# Nanobody variants against a fungal α/β hydrolase

The target was an AB hydrolase-1 domain-containing protein from Hypocreomycetidae.

Target sequence: MAGFNALLLITGAWHVHDHYYKLIHELESHGIKVICERLPTNNNAVPPNKTIQDDIDFIKGLPSKEVAAGTHFTVIAHSWGGMLASAALASFAVSPESKEGGVTDMIFVAAFVPSENDSLTGLFGGKLPPALVPQSDGTLVPTDPIQLFYHDLPEEEAQWAKSTTVAHGTDVQCAPINCQKVAWRVVPLSYTICEEDQGLLSFLQEGMIEKVEEQGVIVQKYRLPSSHSPFLSIPQKLASIVLEIANSR

Starting nanobody: EVQLVESGGGLVQPGGSLRLSCAASGRTSGIAAMAWYRQAPGKGRELVAGIYNDGSTIYADSVKGRFTISRDNAKNTLYLQMNSLRPEDTAVYYCVAYVNDDDDDVLLFGKVTEYWGQGTLVTVSS

Predicted complex (target, then binder):
């Protein structure tokens, strides 16, 4: 393979590096460098002070040095991270045979799949979901994070995951990505369907994949018997999927 | 609570057709979407086709062009027209309703309960 290979992990809303510690550990135990940084909109500021564009610009900046050095990235995007990967990464598309650096694969895990002018709320009718409650301070708060994200974890771990979530802005989830081309049109996409997800129901995950496939894009599909958070509940199975995809390109 | 009763399964030769029906009863006002899943022996359940309240549909790749999902809202009945059947379509077919407990048709981060029927067996064999 040409260049240095690495993984870029893009977190969901409300989530930080620490939520993904088991998955990162599994991947690193195979000698793979994993880049996973806190998104600007996950900075825990109250009132929120970062925008979706700050996140998009941040994601574009993260791989730039390694890409210039010829590194090939596999990108893992969880949940909200699918909006950002789609918006930011089209210009990084590279074939696995190229000596130039770039992104060779995207792996969406219970992730949103936007078109060029979508917002997260716009994907599903433009209204905030009832379990996501806007606060007067500008934050958007899930009513039951354990049920929505962590229902397949032991209670102590689910409470830890809930307590580790950070503030995230209502305006961020309502803002469109407004990019020229979403990355999944030019970067191969694999989607891991989380079959027991109580927030982004598997039926909705299937529906987003279908809309992409109707546009002539082939999506490689994987299935996990997990909540929204397989990186905590079944991290070895998720890591196996990631390694299979990363090693096959 | 929603009750789902499937019918129309049976034995059919390859290349044949069957029409599955699923009658929904009970608290049907909160149904936001309905779907057909199937489970072949020794395999997990897989989505076959789904239909949202706005009438948009989704299909598994393996059935596109051969199966058609439809819904009669007046009768609260879901249908699956299965044409050009193949031996690999042999499975128990389940009707599923996605019901929002707040009588809202919002599925994303909603309080949604999945109701499953008991299933109907389809066997495709020469």
């Amino acid at each position: 393979m040409a260049g240095f290979n690495a993984l870029l992990l893009i977190t969901g809303a409300w989530h930080v590096h620490d939520h993904y510690y088991k998955l990162i550990h599994e991947l690193e135990s195979h000698g793979i460098k994993v880049i996973c940084e806190r998104l600007p909109t996950n900075n825990n500021a109250v009132p929120p002070n970062k925008t979706i564009q700050d996140d998009i610009d941040f994601i574009k900046g993260l791989p730039s040095k390694e890409v210039a050095a010829g590194t090939h990235f596999t990108v893992i995007a969880h949940s909200w991270g699918g909006m950002l990967a789609s918006a930011a990464l089209a210009s990084f598309a590279v074939s696995p045979e190229s000596k130039e650096g770039g992104v060779t694969d995207m792996i969406f895990v219970a992730a949103f799949v936007p078109s060029e002018n979508d917002s997260l709320t716009g994907l599903f009718g433009g209204k905030l979901p009832p379990a996501l409650v806007p606060q007067s301070d500008g934050t958007l708060v899930p009513t039951d994070p354990i049920q929505l994200f962590y229902h397949d974890l032991p209670e102590e771990e689910a409470q830890w995951a809930k307590s580790t979530t950070v503030a995230h802005g209502t305006d961020v989830q309502c803002a469109p990505i407004n990019c020229q081309k979403v990355a999944w049109r030019v970067v191969p996409l694999s989607y891991t369907i989380c079959e027991e997800d109580q927030g982004l129901l598997s039926f909705l995950q299937e529906g987003m994949i279908e809309k992409v496939e109707e546009q002539g894009v082939i999506v490689q599909k994987y299935r996990l018997p997990s909540s929204h958070s397989p990186f905590l509940s079944i991290p070895q199975k998720l890591a196996s999927i990631v390694l299979e995809i990363a090693n096959s390109r | 609570e929603v009750q789902l009763v499937e019918s129309g399964g049976g034995l059919v030769q390859p290349g044949g057709s069957l029409r599955l029906s699923c009658a929904a009863s009970g608290r049907t006002s909160g149904i936001a979407a309905m779907a057909w899943y199937r489970q072949a022996p020794g395999k997990g359940r897989e989505l076959v086709a789904g239909i949202y309240n706005d009438g948009s549909t989704i299909y598994a790749d393996s059935v596109k062009g051969r199966f058609t999902i439809s819904r009669d809202n007046a009768k609260n009945t879901l249908y699956l027209q299965m044409n050009s059947l193949r031996p690999e379509d042999t499975a128990v077919y389940y009707c599923v309703a996605y019901v929002n407990d707040d009588d809202d048709d919002v599925l994303l981060f909603g309080k949604v309960t999945e109701y499953w029927g008991q299933g109907t067996l389809v066997t495709v064999s020469s």

Numbering is sequential along each chain and follows no antibody scheme. The target site comprised a helix bearing Phe203, Leu204 and several glutamates, together with a neighbouring hydrophobic patch that included Phe112, Phe124, Pro129 and Phe149. The starting nanobody gathered residues from all three CDRs around Phe203, laid CDR3 over the patch and turned its framework toward the glutamates. The structures and outcomes here were all computed, so they are plausible estimates rather than measurements.

## Round 1: Y98L

Y98L scored far below the starting design. Tyr98, in CDR3, had rested against target Phe203, and with leucine the nanobody could not be placed reliably. Leucine is hydrophobic, but it may have lacked the reach or shape needed here.

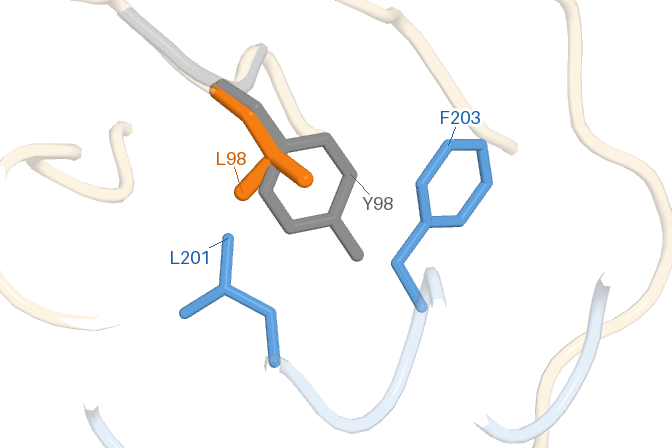
Y98L laid onto the earlier pose beside target Leu201 and Phe203, with the old side chain gray, the new one orange and target residues blue. Here and below, any dashes link polar atoms that lie close in one sampled model; only those that persist from model to model count as bonds in the text.

## Round 2: A35W/L108N

A35W/L108N was predicted to diminish binding greatly, leaving no dependable pose. Ala35 of CDR1 had touched target Phe203, while Leu108 of CDR3 had lain among target Phe112, Phe124, Pro129, Leu200 and Leu204. Crowding by tryptophan or a polar amide in an oily patch could each have been responsible.

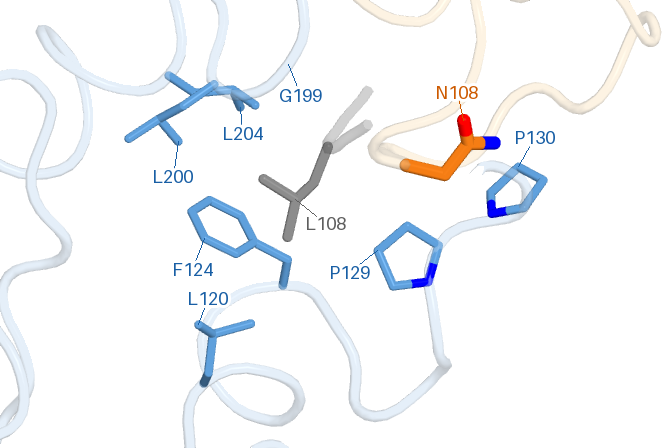
L108N overlaid on the earlier pose, with target residues including Phe124, Pro129, Leu200 and Leu204.

## Round 3: Y98P/V112S

With Y98P/V112S, the nanobody scored far below the start, and its placement became uncertain. The mutations removed the ring that met target Phe203 and the CDR3 valine that met target Leu201. Proline may also have distorted the base of the loop, though these effects could not be separated.

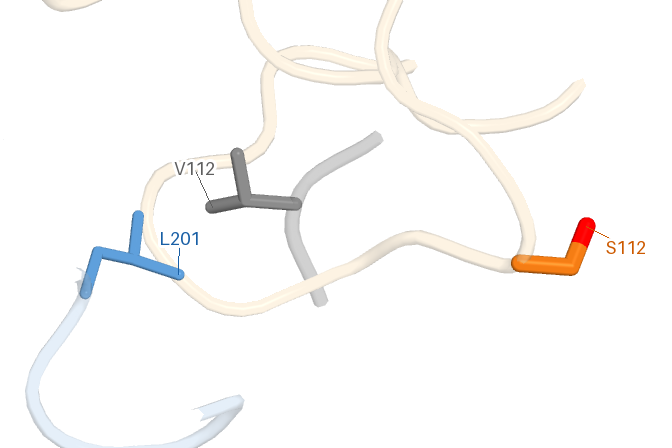
V112S superimposed on the earlier pose beside target Leu201.

## Round 4: G50L

G50L sharply diminished predicted binding. Gly50 of CDR2 had only grazed target Phe203, and the leucine variant gave no credible complex. The absence of a side chain probably left room that the target's ring needed.

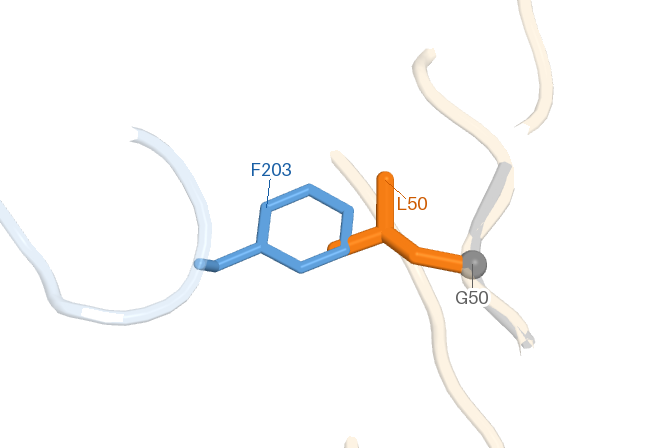
G50L laid onto the earlier pose next to target Phe203.

## Round 5: I58V/Y98L

The pair I58V/Y98L scored far below the start and had no settled pose. Ile58 of CDR2 had lain along the target helix against Phe203, Glu206, Gly207 and Glu210. Valine shortened it, but Y98L alone had already caused a large drop, so little could be inferred about position 58.

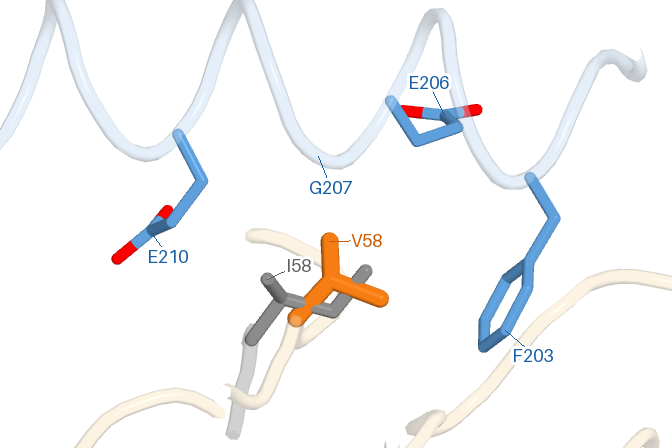
I58V with target Phe203, Glu206, Gly207 and Glu210.

## Round 6: Y52E/I58V

Y52E/I58V was predicted to diminish binding, and the docking was unreliable. Tyr52 of CDR2 had leaned on target Phe203. Glutamate removed that aromatic surface and brought negative charge toward an acidic helix, although the valine may have contributed too.

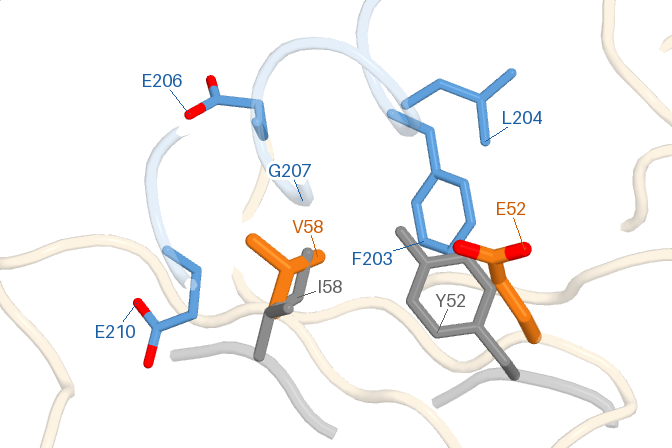
Y52E/I58V with target Phe203, Leu204, Glu206, Gly207 and Glu210.

## Round 7: Y52H/Y98D

Predicted binding fell steeply with Y52H/Y98D, and no clear arrangement emerged. Both nanobody tyrosines had bordered target Phe203. A smaller polar ring and a carboxylate presumably made poor surroundings for a phenyl group.

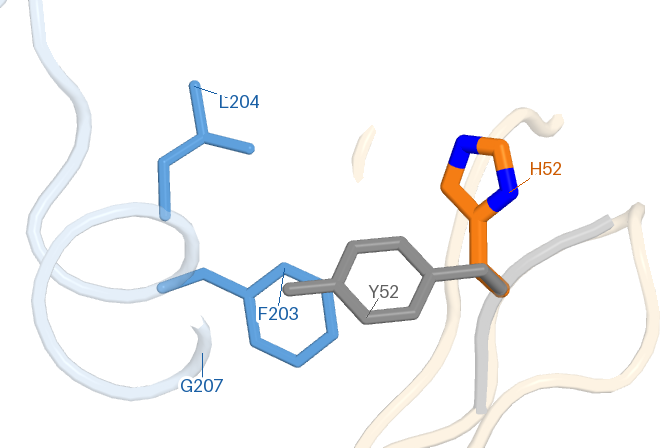
Y52H overlaid on the earlier pose with target Phe203, Leu204 and Gly207.

## Round 8: L107M

L107M scored far below the start. Leu107 of CDR3 had nestled against target Phe203 and Leu204, whereas the methionine variant could not be positioned with confidence. Since both side chains are hydrophobic, leucine's compact, branched shape seemed to matter.

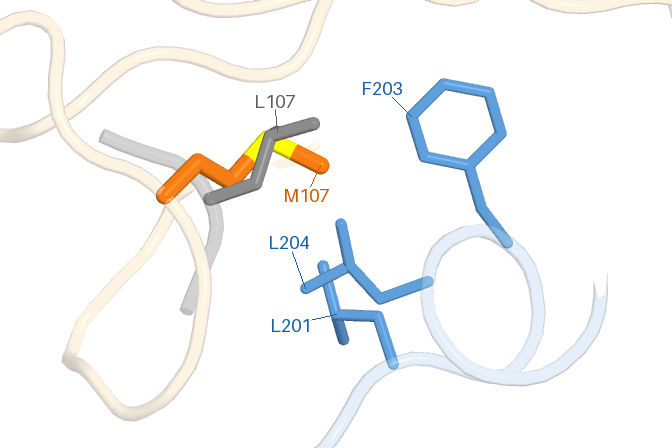
L107M with target Leu201, Phe203 and Leu204.

## Round 9: Y98F

Y98F was predicted to diminish binding severely. The ring that had contacted target Phe203 remained, yet the pose became uncertain. This suggested a role for the tyrosine hydroxyl, which the contacts did not explain.

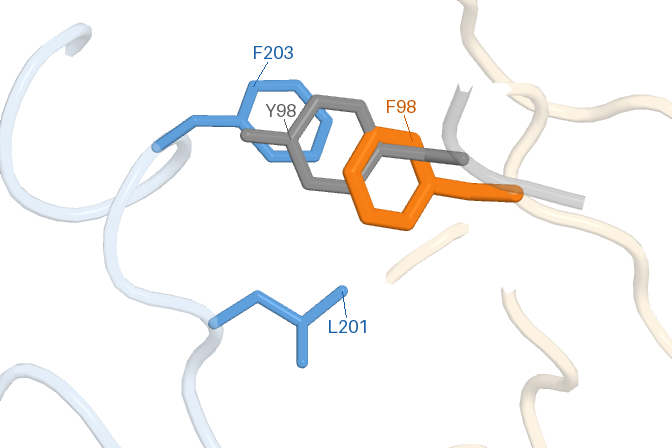
Y98F beside target Leu201 and Phe203.

## Round 10: Y52A/I58V

Y52A/I58V scored far below the start, without a trustworthy pose. Both mutations trimmed CDR2 side chains that had touched target Phe203. With the same valine present, alanine fared worse than glutamate had, perhaps because it left more empty space.

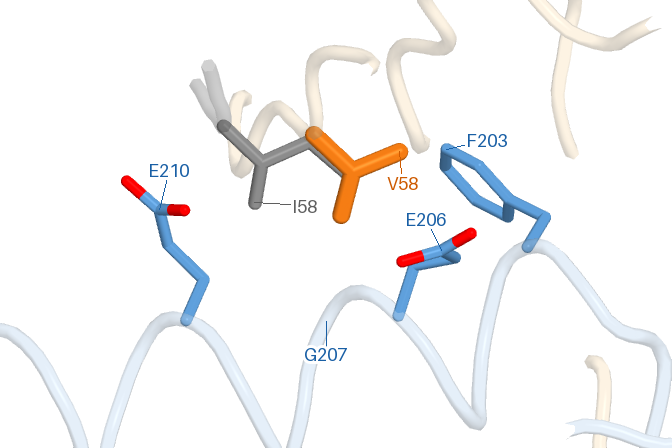
I58V facing target Phe203, Glu206, Gly207 and Glu210.

## Round 11: I58L/D103G

I58L/D103G scored above the start and became the current lead. Leu58 kept the contacts with target Phe203, Glu206 and Glu210 but not Gly207, and nanobody Ala35 drew away from Phe203. Position 103 in CDR3 had no steady target contact before or after. A better fit of leucine, a freer loop or less negative charge might have helped, but neither mutation was tested alone.

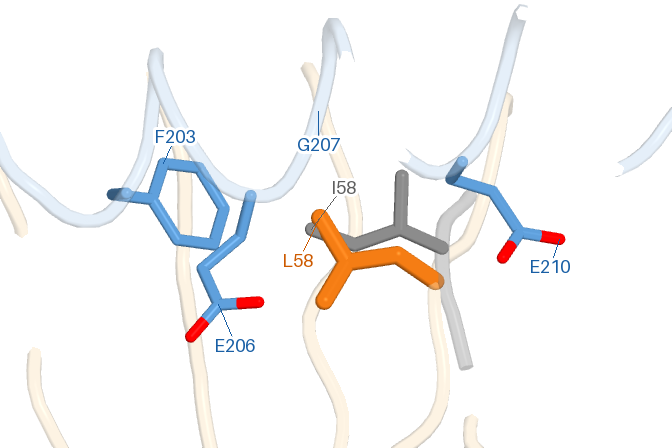
I58L with target Phe203, Glu206, Gly207 and Glu210.

## Round 12: T57N

T57N scored about level with the current lead and was not kept. Threonine and asparagine alike only brushed target Glu210 and Glu214 from this CDR2 position. Nanobody Tyr52 gained a hydrogen bond to the backbone of target Gly207, with no evident benefit.

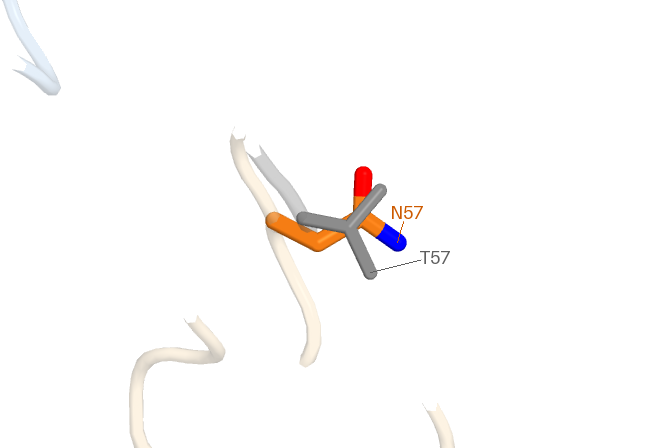
T57N, with no target residue close enough to be drawn.

## Round 13: K111G

K111G was predicted to boost binding greatly and joined the current lead. Lys111 of CDR3 had made no lasting target contact, and glycine merely skimmed target Ala131. Elsewhere, nanobody Ala35 regained target Phe203, Tyr98 reached target Leu201 and Asp102 met target Pro130, while Leu108 withdrew from target Phe112, Leu200 and Leu204. Removing the long, charged side chain may have let CDR3 settle differently.

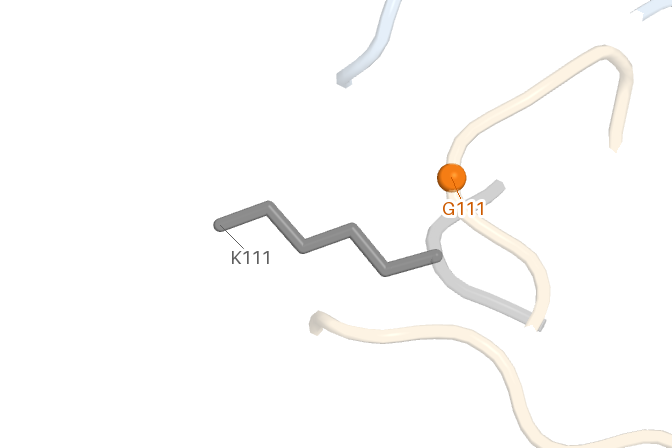
K111G, with no target residue near enough to appear.

## Round 14: L107G

L107G scored far below the current lead, with no convincing pose. Glycine removed the side chain that had spanned target Phe203 and Leu204. Taken with the methionine result, this pointed to a need for both hydrophobic bulk and a particular shape.

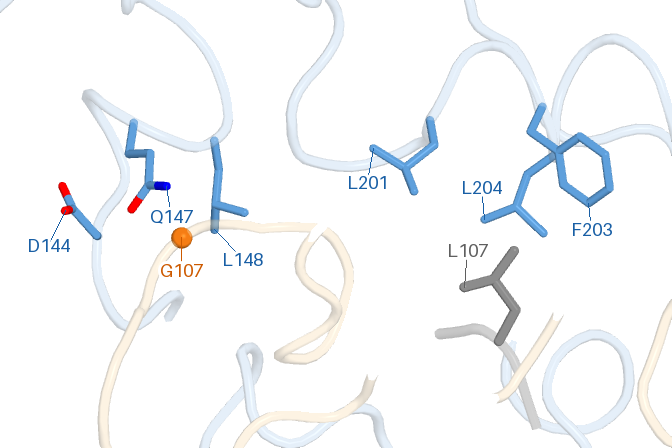
L107G laid onto the earlier pose, with target residues including Leu148, Leu201, Phe203 and Leu204.

## Round 15: L107M/G110K

L107M/G110K greatly diminished predicted binding and left the placement unresolved. Leu107 had contacted target Phe203 and Leu204, and Gly110 of CDR3 had formed a backbone-to-backbone hydrogen bond with target Gly199. Lysine might have disturbed that geometry, but L107M had been very costly by itself.

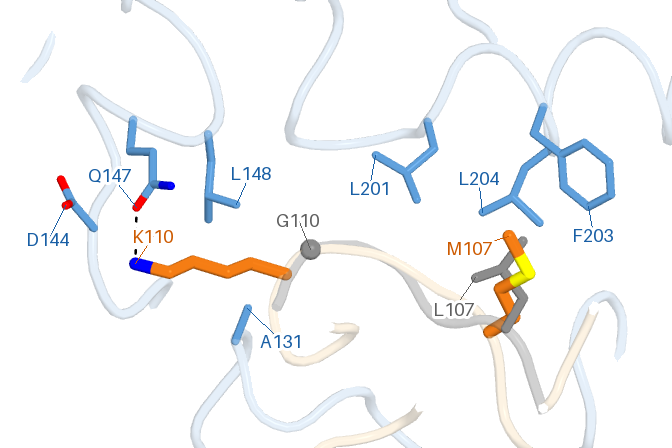
L107M/G110K with target residues including Ala131, Leu201, Phe203 and Leu204.

## Round 16: A33Y

A33Y scored far below the current lead. Tyrosine at this CDR1 position touched target Phe203 as alanine had, but nanobody Ala35, Leu47 and Leu58 all lost contact with that ring. The larger side chain probably kept Phe203 from seating fully.

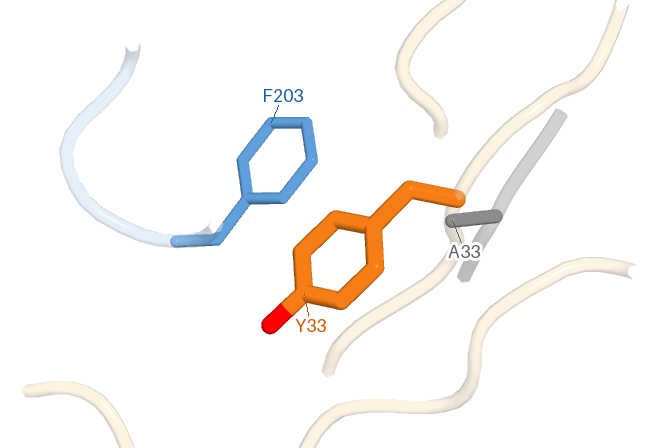
A33Y beside target Phe203.

## Round 17: L108S

L108S was predicted to boost binding and was retained. In the current lead, Leu108 rested only on target Pro130, having left its original hydrophobic partners. Serine lightly touched target Phe124, Pro129, Pro130, Gly199 and Leu204. A small polar residue may have suited the rearranged loop and given its neighbours room.

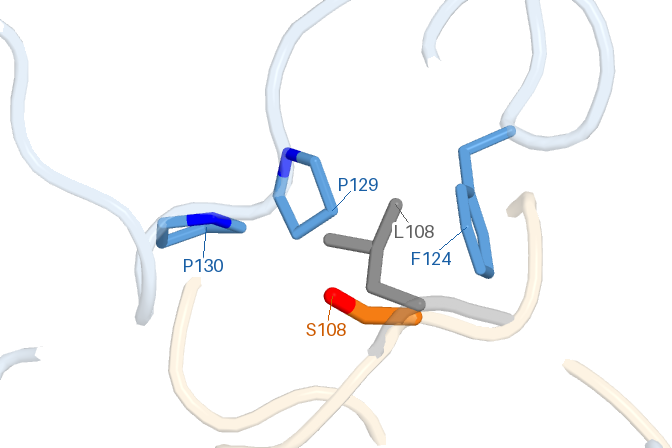
L108S with target Phe124, Pro129 and Pro130.

## The design with I58L/D103G/L108S/K111G

The best-ranked variant carried I58L/D103G/L108S/K111G. It scored far above the start and had a confidently predicted interface.

Final nanobody: EVQLVESGGGLVQPGGSLRLSCAASGRTSGIAAMAWYRQAPGKGRELVAGIYNDGSTLYADSVKGRFTISRDNAKNTLYLQMNSLRPEDTAVYYCVAYVNDDGDDVLSFGGVTEYWGQGTLVTVSS

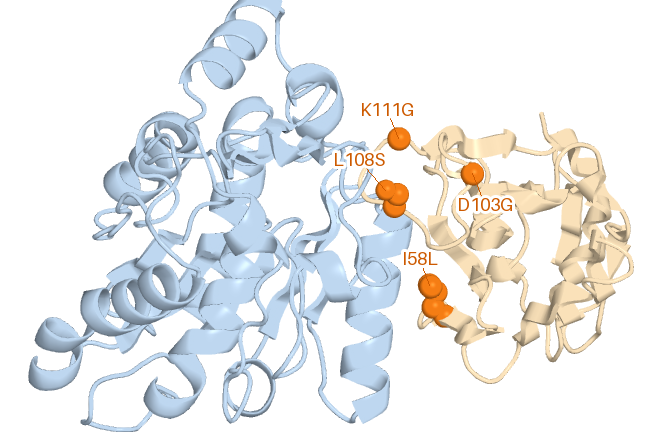
The whole final complex, with the target pale blue, the nanobody pale orange and side chains that differ from the start as orange spheres.

## What the predictions favored

The predictions favored a close-fitting enclosure for target Phe203. The nanobody supplied small residues at 33, 35 and 50, tyrosines at 52 and 98, and leucines at 47, 58 and 107.

Alongside it, nanobody Phe109 filled the hydrophobic patch around target Phe112, Phe124 and Phe149, Gly110 hydrogen-bonded to target Gly199, and Val112 covered target Leu201. At the rim, nanobody Asp102 and Asp104 formed salt bridges with target Lys127, Asp61 with target Lys221, and Lys64 with target Glu210 and Glu213. These contacts were modelled, but none was tested in isolation.

Within CDR3, the predictions preferred glycine at 111 and, with that in place, serine at 108. They argued against adding bulk at 33 or 50, and against replacing Tyr98 or Leu107 even with residues as similar as phenylalanine and methionine.